Nanobody design against a Chitinophaga solisilvae poly(3-hydroxyalkanoate) depolymerase

A glutamate on the target's first helix stood out in the binding site, held in the starting model by arginine and tyrosine side chains of the binder. Beside it lay a patch of leucine and isoleucine, bordered by the charged end of another helix. The target was poly(3-hydroxyalkanoate) depolymerase from Chitinophaga solisilvae, possibly a single domain of it, and the binder was a 113-residue nanobody. None of these binders was made or assayed, so all structures and binding effects are predictions.

Target sequence: MKSEIIHLITQILIEIIPDLADADIDPNESFVKLGANSVDRGELIALTIERLDLNIFPTELASAQTVNELADLIEEKG

Starting nanobody: DVQLQASGGGSVQAGGSLRLSCVASQNIFSRLIVGWYRQVPGSQRERVALIAGKMILYAGSVEGRFTISRDNAKNSIYLQMNNLKPEDSAVYYCRAFRRNDYWGQGTQVTVSS

Residues are numbered sequentially along each chain, not by an antibody scheme. At each step, a script applied mutations to the best design so far, called the parent.

Step 1. Gly53Pro, in CDR2, gave a predicted gain in binding. The glycine had only brushed target Arg51, Leu52 and Asp53, where a helix runs into a loop, whereas proline packed against Leu52 and Asp53. Binder Lys54 also reached target Glu50, binder Leu57 met target Gln11, and binder Arg98 hydrogen-bonded to the target Asp53 backbone, although binder Ala52 left target Leu8. The ring probably both supplied surface and stiffened the turn. The mutation was kept.

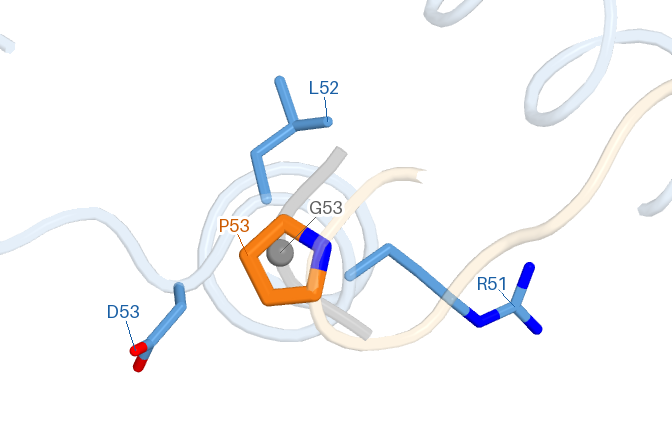
Gly53Pro beside target Arg51, Leu52 and Asp53, with the old residue in gray, the new in orange and the target's in blue. These views use one predicted model apiece and draw its polar contacts as dashes; only those that persist from model to model count as bonds in the text.

Step 2. With Leu50Tyr, Pro53Asp and Leu57Lys together in CDR2, predicted binding was far weaker. In the parent, both leucines had rested on target Leu8, and the proline on target Leu52 and Asp53. The variant could not be placed reliably. Crowding at Leu8 or a new negative charge near the target's aspartate may have contributed, but the mutations were not separated, and all were dropped.

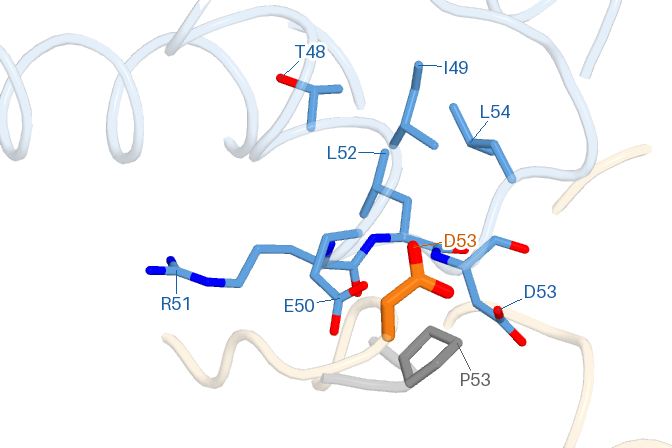
Pro53Asp, overlaid on the parent's pose, with target residues Thr48 through Leu54.

Step 3. Ala52Pro and Leu57Thr in CDR2, with Arg99Lys in CDR3, ranked higher than the parent. Binder Pro52 packed against target Leu8, Arg51 and Leu52, where alanine had made little contact. Thr57 gave up the leucine's packing on target Leu8 and Gln11, and Lys99 lost the arginine's hydrogen bond to the target Glu76 backbone. Among other shifts, target Glu4 lost its packing with binder Tyr37 and its salt bridge with binder Arg47. Better filling of the hydrophobic patch was a plausible cause, though no mutation could be credited alone. All three were carried forward.

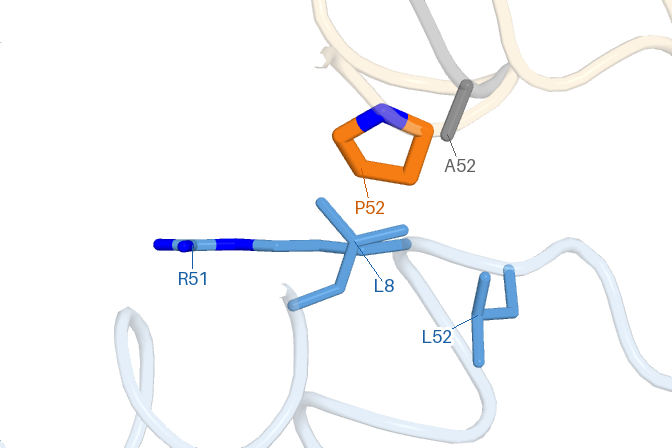
Ala52Pro with target Leu8, Arg51 and Leu52.

Step 4. The CDR1 variant Val34Pro was predicted to bind more tightly and became the parent. Neither valine nor proline made steady contact with the target. Elsewhere, the Tyr37 packing and Arg47 salt bridge returned to target Glu4, and binder Pro53 regained target Asp53. Binder Ile33 lost target Leu52, and binder Leu50 lost target Glu4 and His7. The effect was presumably indirect, perhaps a change in how the binding face sat.

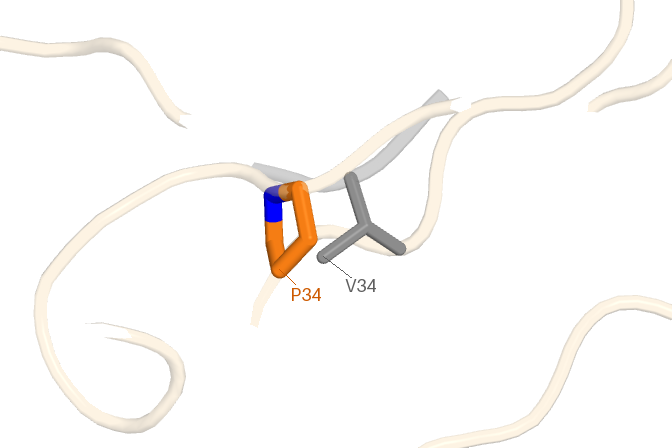
Val34Pro, with no target residue near enough to draw.

Step 5. Pro53Ile, Lys54Tyr and Met55Trp in CDR2 brought a large predicted loss and were discarded. The original stretch had covered target Glu50 through Asp53, with the methionine lying among target Leu8, Ile12 and Arg51. No dependable pose emerged for the variant. The bulkier side chains may not have fitted so close a surface, but their separate effects were unknown.

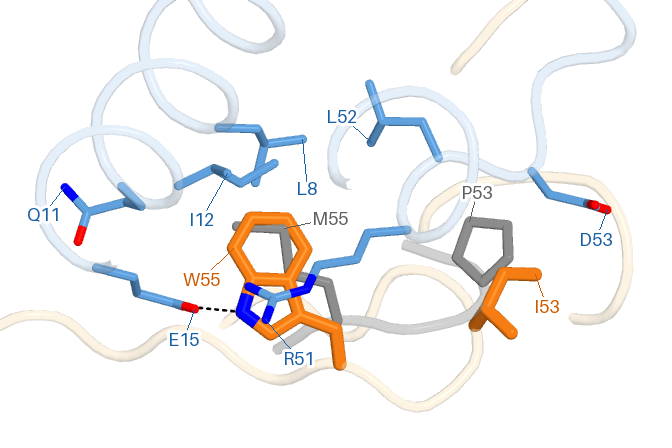
Met55Trp and Pro53Ile with target Leu8, Ile12, Arg51, Leu52 and Asp53.

Step 6. Phe97Tyr, in CDR3, lowered predicted affinity, so phenylalanine stayed. Both rings packed against target Met1 and Glu4, and the only contact lost was a hydrogen bond from binder Arg98 to the target Leu52 backbone. A hydroxyl can be costly to bury without a partner, but the contacts did not establish the cause.

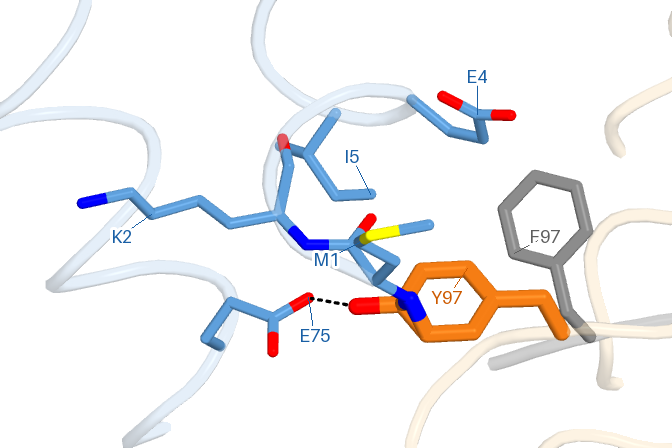
Phe97Tyr with target Met1, Lys2, Glu4, Ile5 and Glu75.

Step 7. Arg98Asp, in CDR3, ranked far lower and was not kept. The arginine had hydrogen-bonded to the target Leu52 backbone, while the variant's placement was uncertain. Aspartate is much shorter and cannot donate a hydrogen bond to a carbonyl, and its charge may also have been repelled by target Asp53.

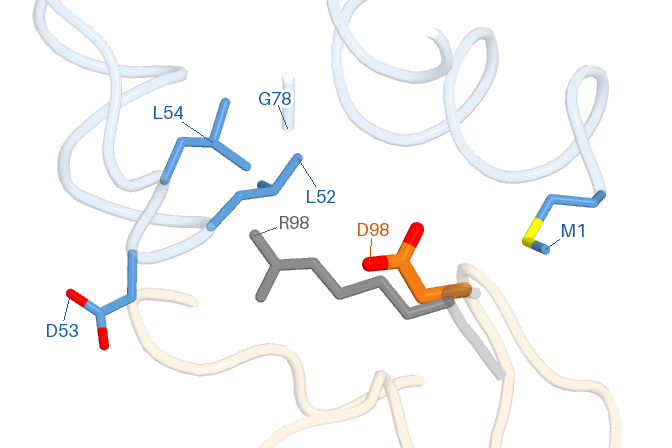
Arg98Asp, overlaid on the parent's pose, with target Met1, Leu52, Asp53, Leu54 and Gly78.

Step 8. The variant with Pro52Leu and Pro53Ala in CDR2 and Asn100Tyr in CDR3 was predicted to bind much more weakly. The prolines had lain against target Leu8, Leu52 and Asp53, whereas the asparagine had only grazed target Met1. There was no trustworthy pose to compare, so a loosened CDR2 turn remained only a likely explanation. The parent was retained.

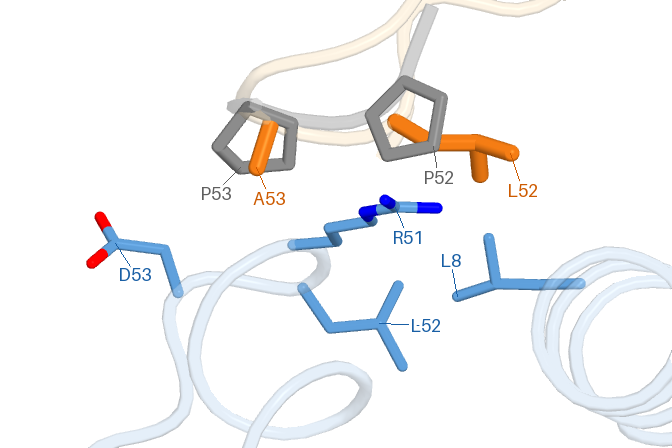
Pro53Ala and Pro52Leu with target Leu8, Arg51, Leu52 and Asp53.

Step 9. Ile33Phe, in CDR1, made predicted binding stronger and was adopted. Isoleucine had touched target Leu8, while phenylalanine packed against target Ile5 and Leu52, apparently spanning the hydrophobic surface between the helices. Binder Arg98 lost its hydrogen bond to the target Leu52 backbone, which suggested that the same loss did not by itself account for step 6.

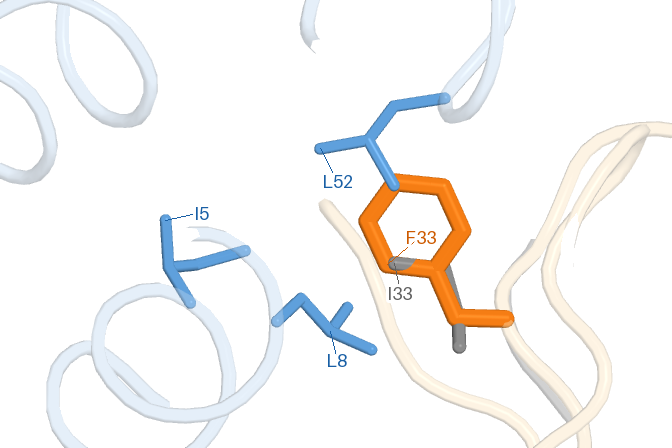
Ile33Phe with target Ile5, Leu8 and Leu52.

Step 10. After Leu50Val in CDR2 and Arg95Lys and Arg98Met in CDR3, predicted affinity was far lower. The shorter valine scarcely reached target Leu8, on which leucine had packed. Lys95 preserved the salt bridge to target Glu4, but Met98 could not replace the arginine's hydrogen bonds to the backbone of target Asp53 and Gly78. The lost contacts pointed to binder positions 50 and 98 without isolating either. None of the mutations was kept.

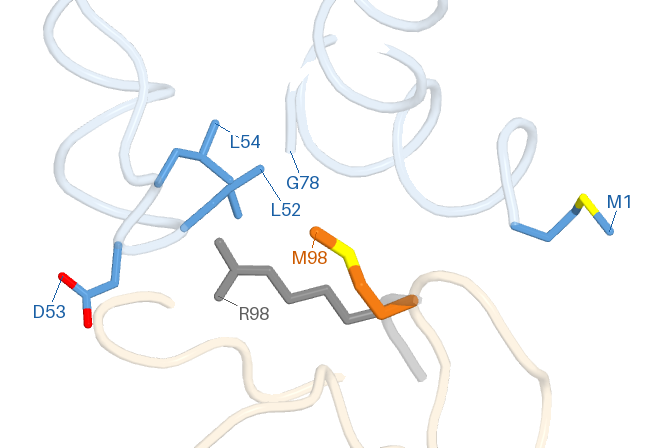
Arg98Met with target Met1, Leu52, Asp53, Leu54 and Gly78.

Step 11. Pro53Arg, in CDR2, produced a large predicted loss. Arginine still packed against target Leu52 and Asp53 and even added a salt bridge to the latter. However, binder Lys54 came off target Glu50, and binder Thr57 lost a hydrogen bond that it had by then formed with target His7. The charge pair seemingly could not make up for the loop shape set by proline, which remained.

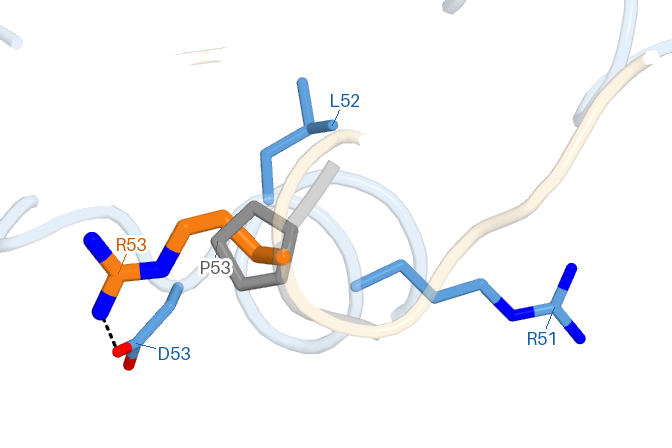
Pro53Arg with target Arg51, Leu52 and Asp53.

Step 12. Phe33Leu, in CDR1, ranked lower and was set aside. Where the ring had packed against target Ile5 and Leu52, leucine only skimmed these and Leu8. Binder Arg98 also lost its bond to the target Gly78 backbone. Together with the earlier isoleucine, this suggested that the site favored the reach and flat face of a ring over a branched aliphatic group.

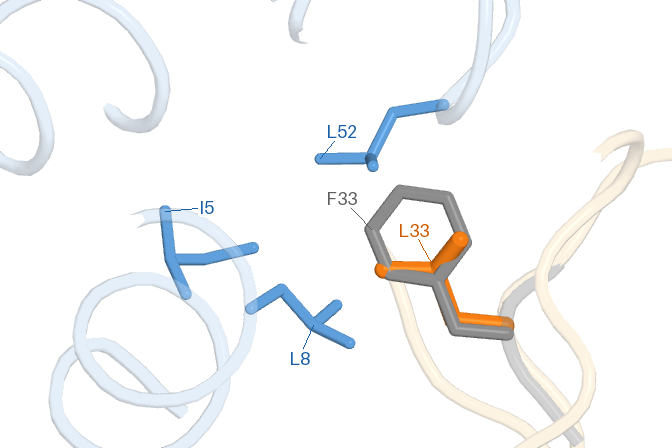
Phe33Leu with target Ile5, Leu8 and Leu52.

Step 13. With Lys54Gly in CDR2, predicted binding was much weaker, and lysine was retained. The main-chain hydrogen bond to target Arg51 survived, but the packing against target Glu50 and Arg51 disappeared. The lysine probably served as a cover for that helix end, and glycine may also have made the turn too flexible.

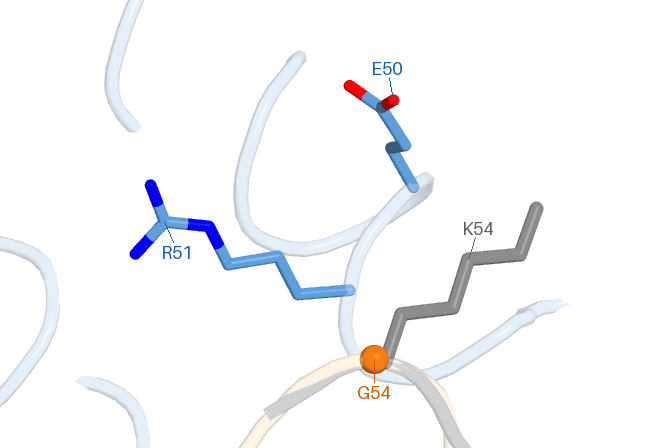
Lys54Gly with target Glu50 and Arg51.

Step 14. Asn100Tyr, in CDR3, left predicted affinity essentially unchanged, and the parent stood. Either side chain made only glancing contact with target Met1, as expected at the rim of an interface. This made the proline replacements the likelier source of the loss in step 8.

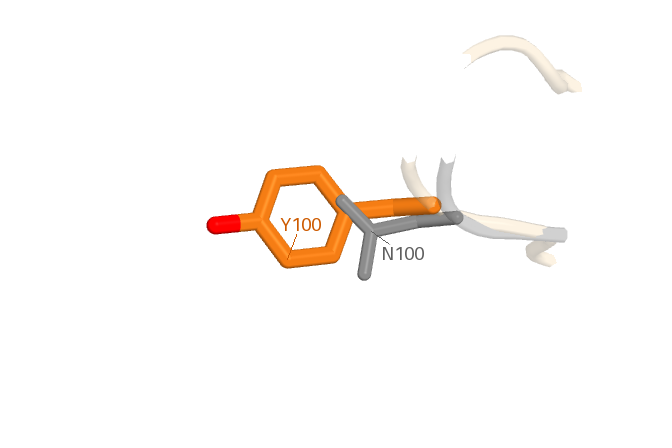
Asn100Tyr, with no target residue within drawing range.

Step 15. Ser30Phe in CDR1, combined with Pro53Gly and Met55Leu in CDR2, gave a predicted loss. Binder position 30 had no steady contact before or after. Glycine surrendered the proline's packing, and Leu55 kept target Ile12 and Arg51 while trading Leu8 for Leu52. New contacts appeared, including a salt bridge from binder Lys54 to target Asp53, but binder Arg95 lost its bridge to target Glu4, and binder Thr57 left target His7 and Gln11. Step 1 made the glycine a reasonable suspect, though the other mutations may have contributed. The set was dropped.

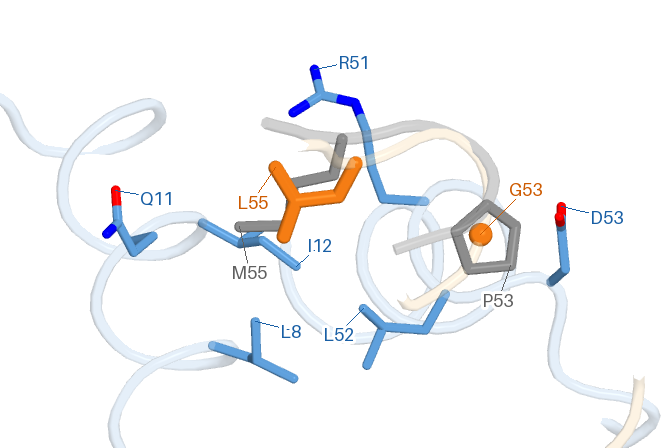
Met55Leu and Pro53Gly with target Leu8, Gln11, Ile12, Arg51, Leu52 and Asp53.

Step 16. The CDR3 variant Asp101Trp was predicted to bind far more weakly and was rejected. Tryptophan packed against target Met1, as aspartate had. Binder Phe33, however, exchanged target Leu52 for Met1 and Glu4, and target Glu4 lost the binder's Tyr37 packing and Arg47 salt bridge. The bulky indole may have shifted the whole binding face. The losses at Glu4 were unlikely to be the full cause, since step 3 had tolerated them.

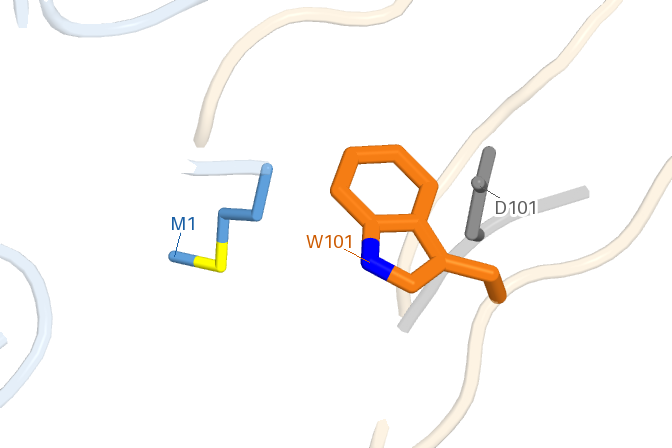
Asp101Trp with target Met1.

Step 17. Pro53Thr, in CDR2, ranked far lower, so proline stayed. Threonine preserved the packing against target Leu52 and Asp53 and added a hydrogen bond to the Leu52 backbone. Binder Met55 gained target Leu52, while binder Arg98 lost its bond to target Gly78. These contacts hardly explained so large a drop. As with arginine, the missing element was probably proline's constraint on the backbone.

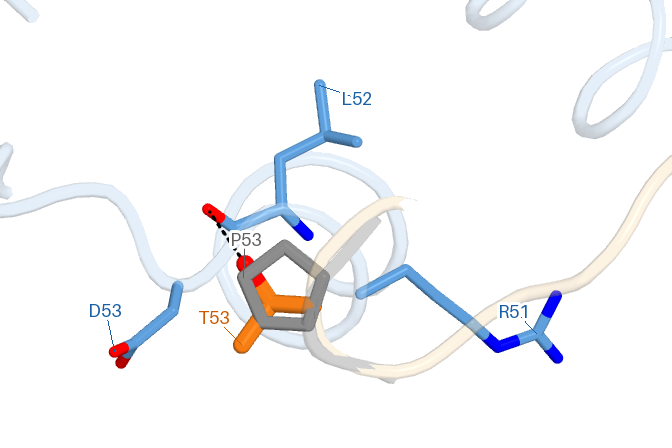
Pro53Thr with target Arg51, Leu52 and Asp53.

The best design overall came from step 9 and carried Ile33Phe, Val34Pro, Ala52Pro, Gly53Pro, Leu57Thr and Arg99Lys. It ranked far higher than the starting nanobody, and its interface was predicted with confidence.

Final nanobody: DVQLQASGGGSVQAGGSLRLSCVASQNIFSRLFPGWYRQVPGSQRERVALIPPKMITYAGSVEGRFTISRDNAKNSIYLQMNNLKPEDSAVYYCRAFRKNDYWGQGTQVTVSS

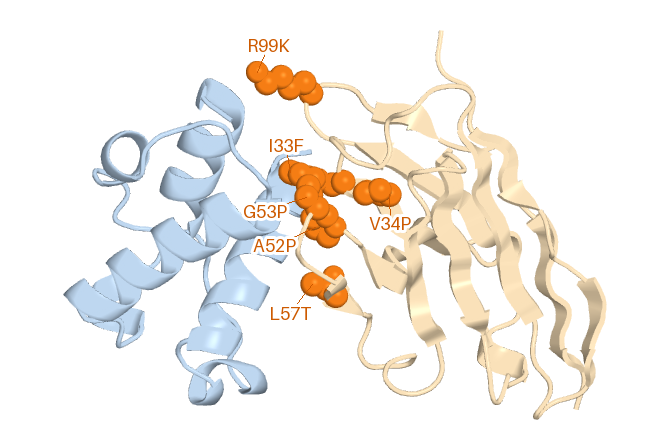
The whole final complex, with the target in pale blue, the binder in pale orange and side chains that differ from the start as orange spheres.

On this target, the predictions favored close hydrophobic cover of Ile5, Leu8, Ile12 and Leu52. The binder supplied it with an aromatic ring at position 33, along with Leu50, Pro52 and Met55. Proline at binder position 53 was the clearest preference, and a full side chain at 54, here lysine, was favored over glycine against target Glu50 and Arg51. Binder Pro34 helped without steady contact of its own.

Around that core, the favored design held target Glu4 with binder Tyr37, Arg47 and Arg95, and target His7 with binder Arg47 and Thr57. Binder Phe97 and Asp101 lay against target Met1, and a long hydrogen-bond donor, binder Arg98, reached the backbone of target Asp53 and Gly78. Binder position 100 accepted either asparagine or tyrosine. The predictions disfavored an aliphatic residue at binder position 33, a ring hydroxyl at 97, an acid at 98 and tryptophan at 101. Most consistently, they disfavored giving up Pro53, even for an added salt bridge or hydrogen bond.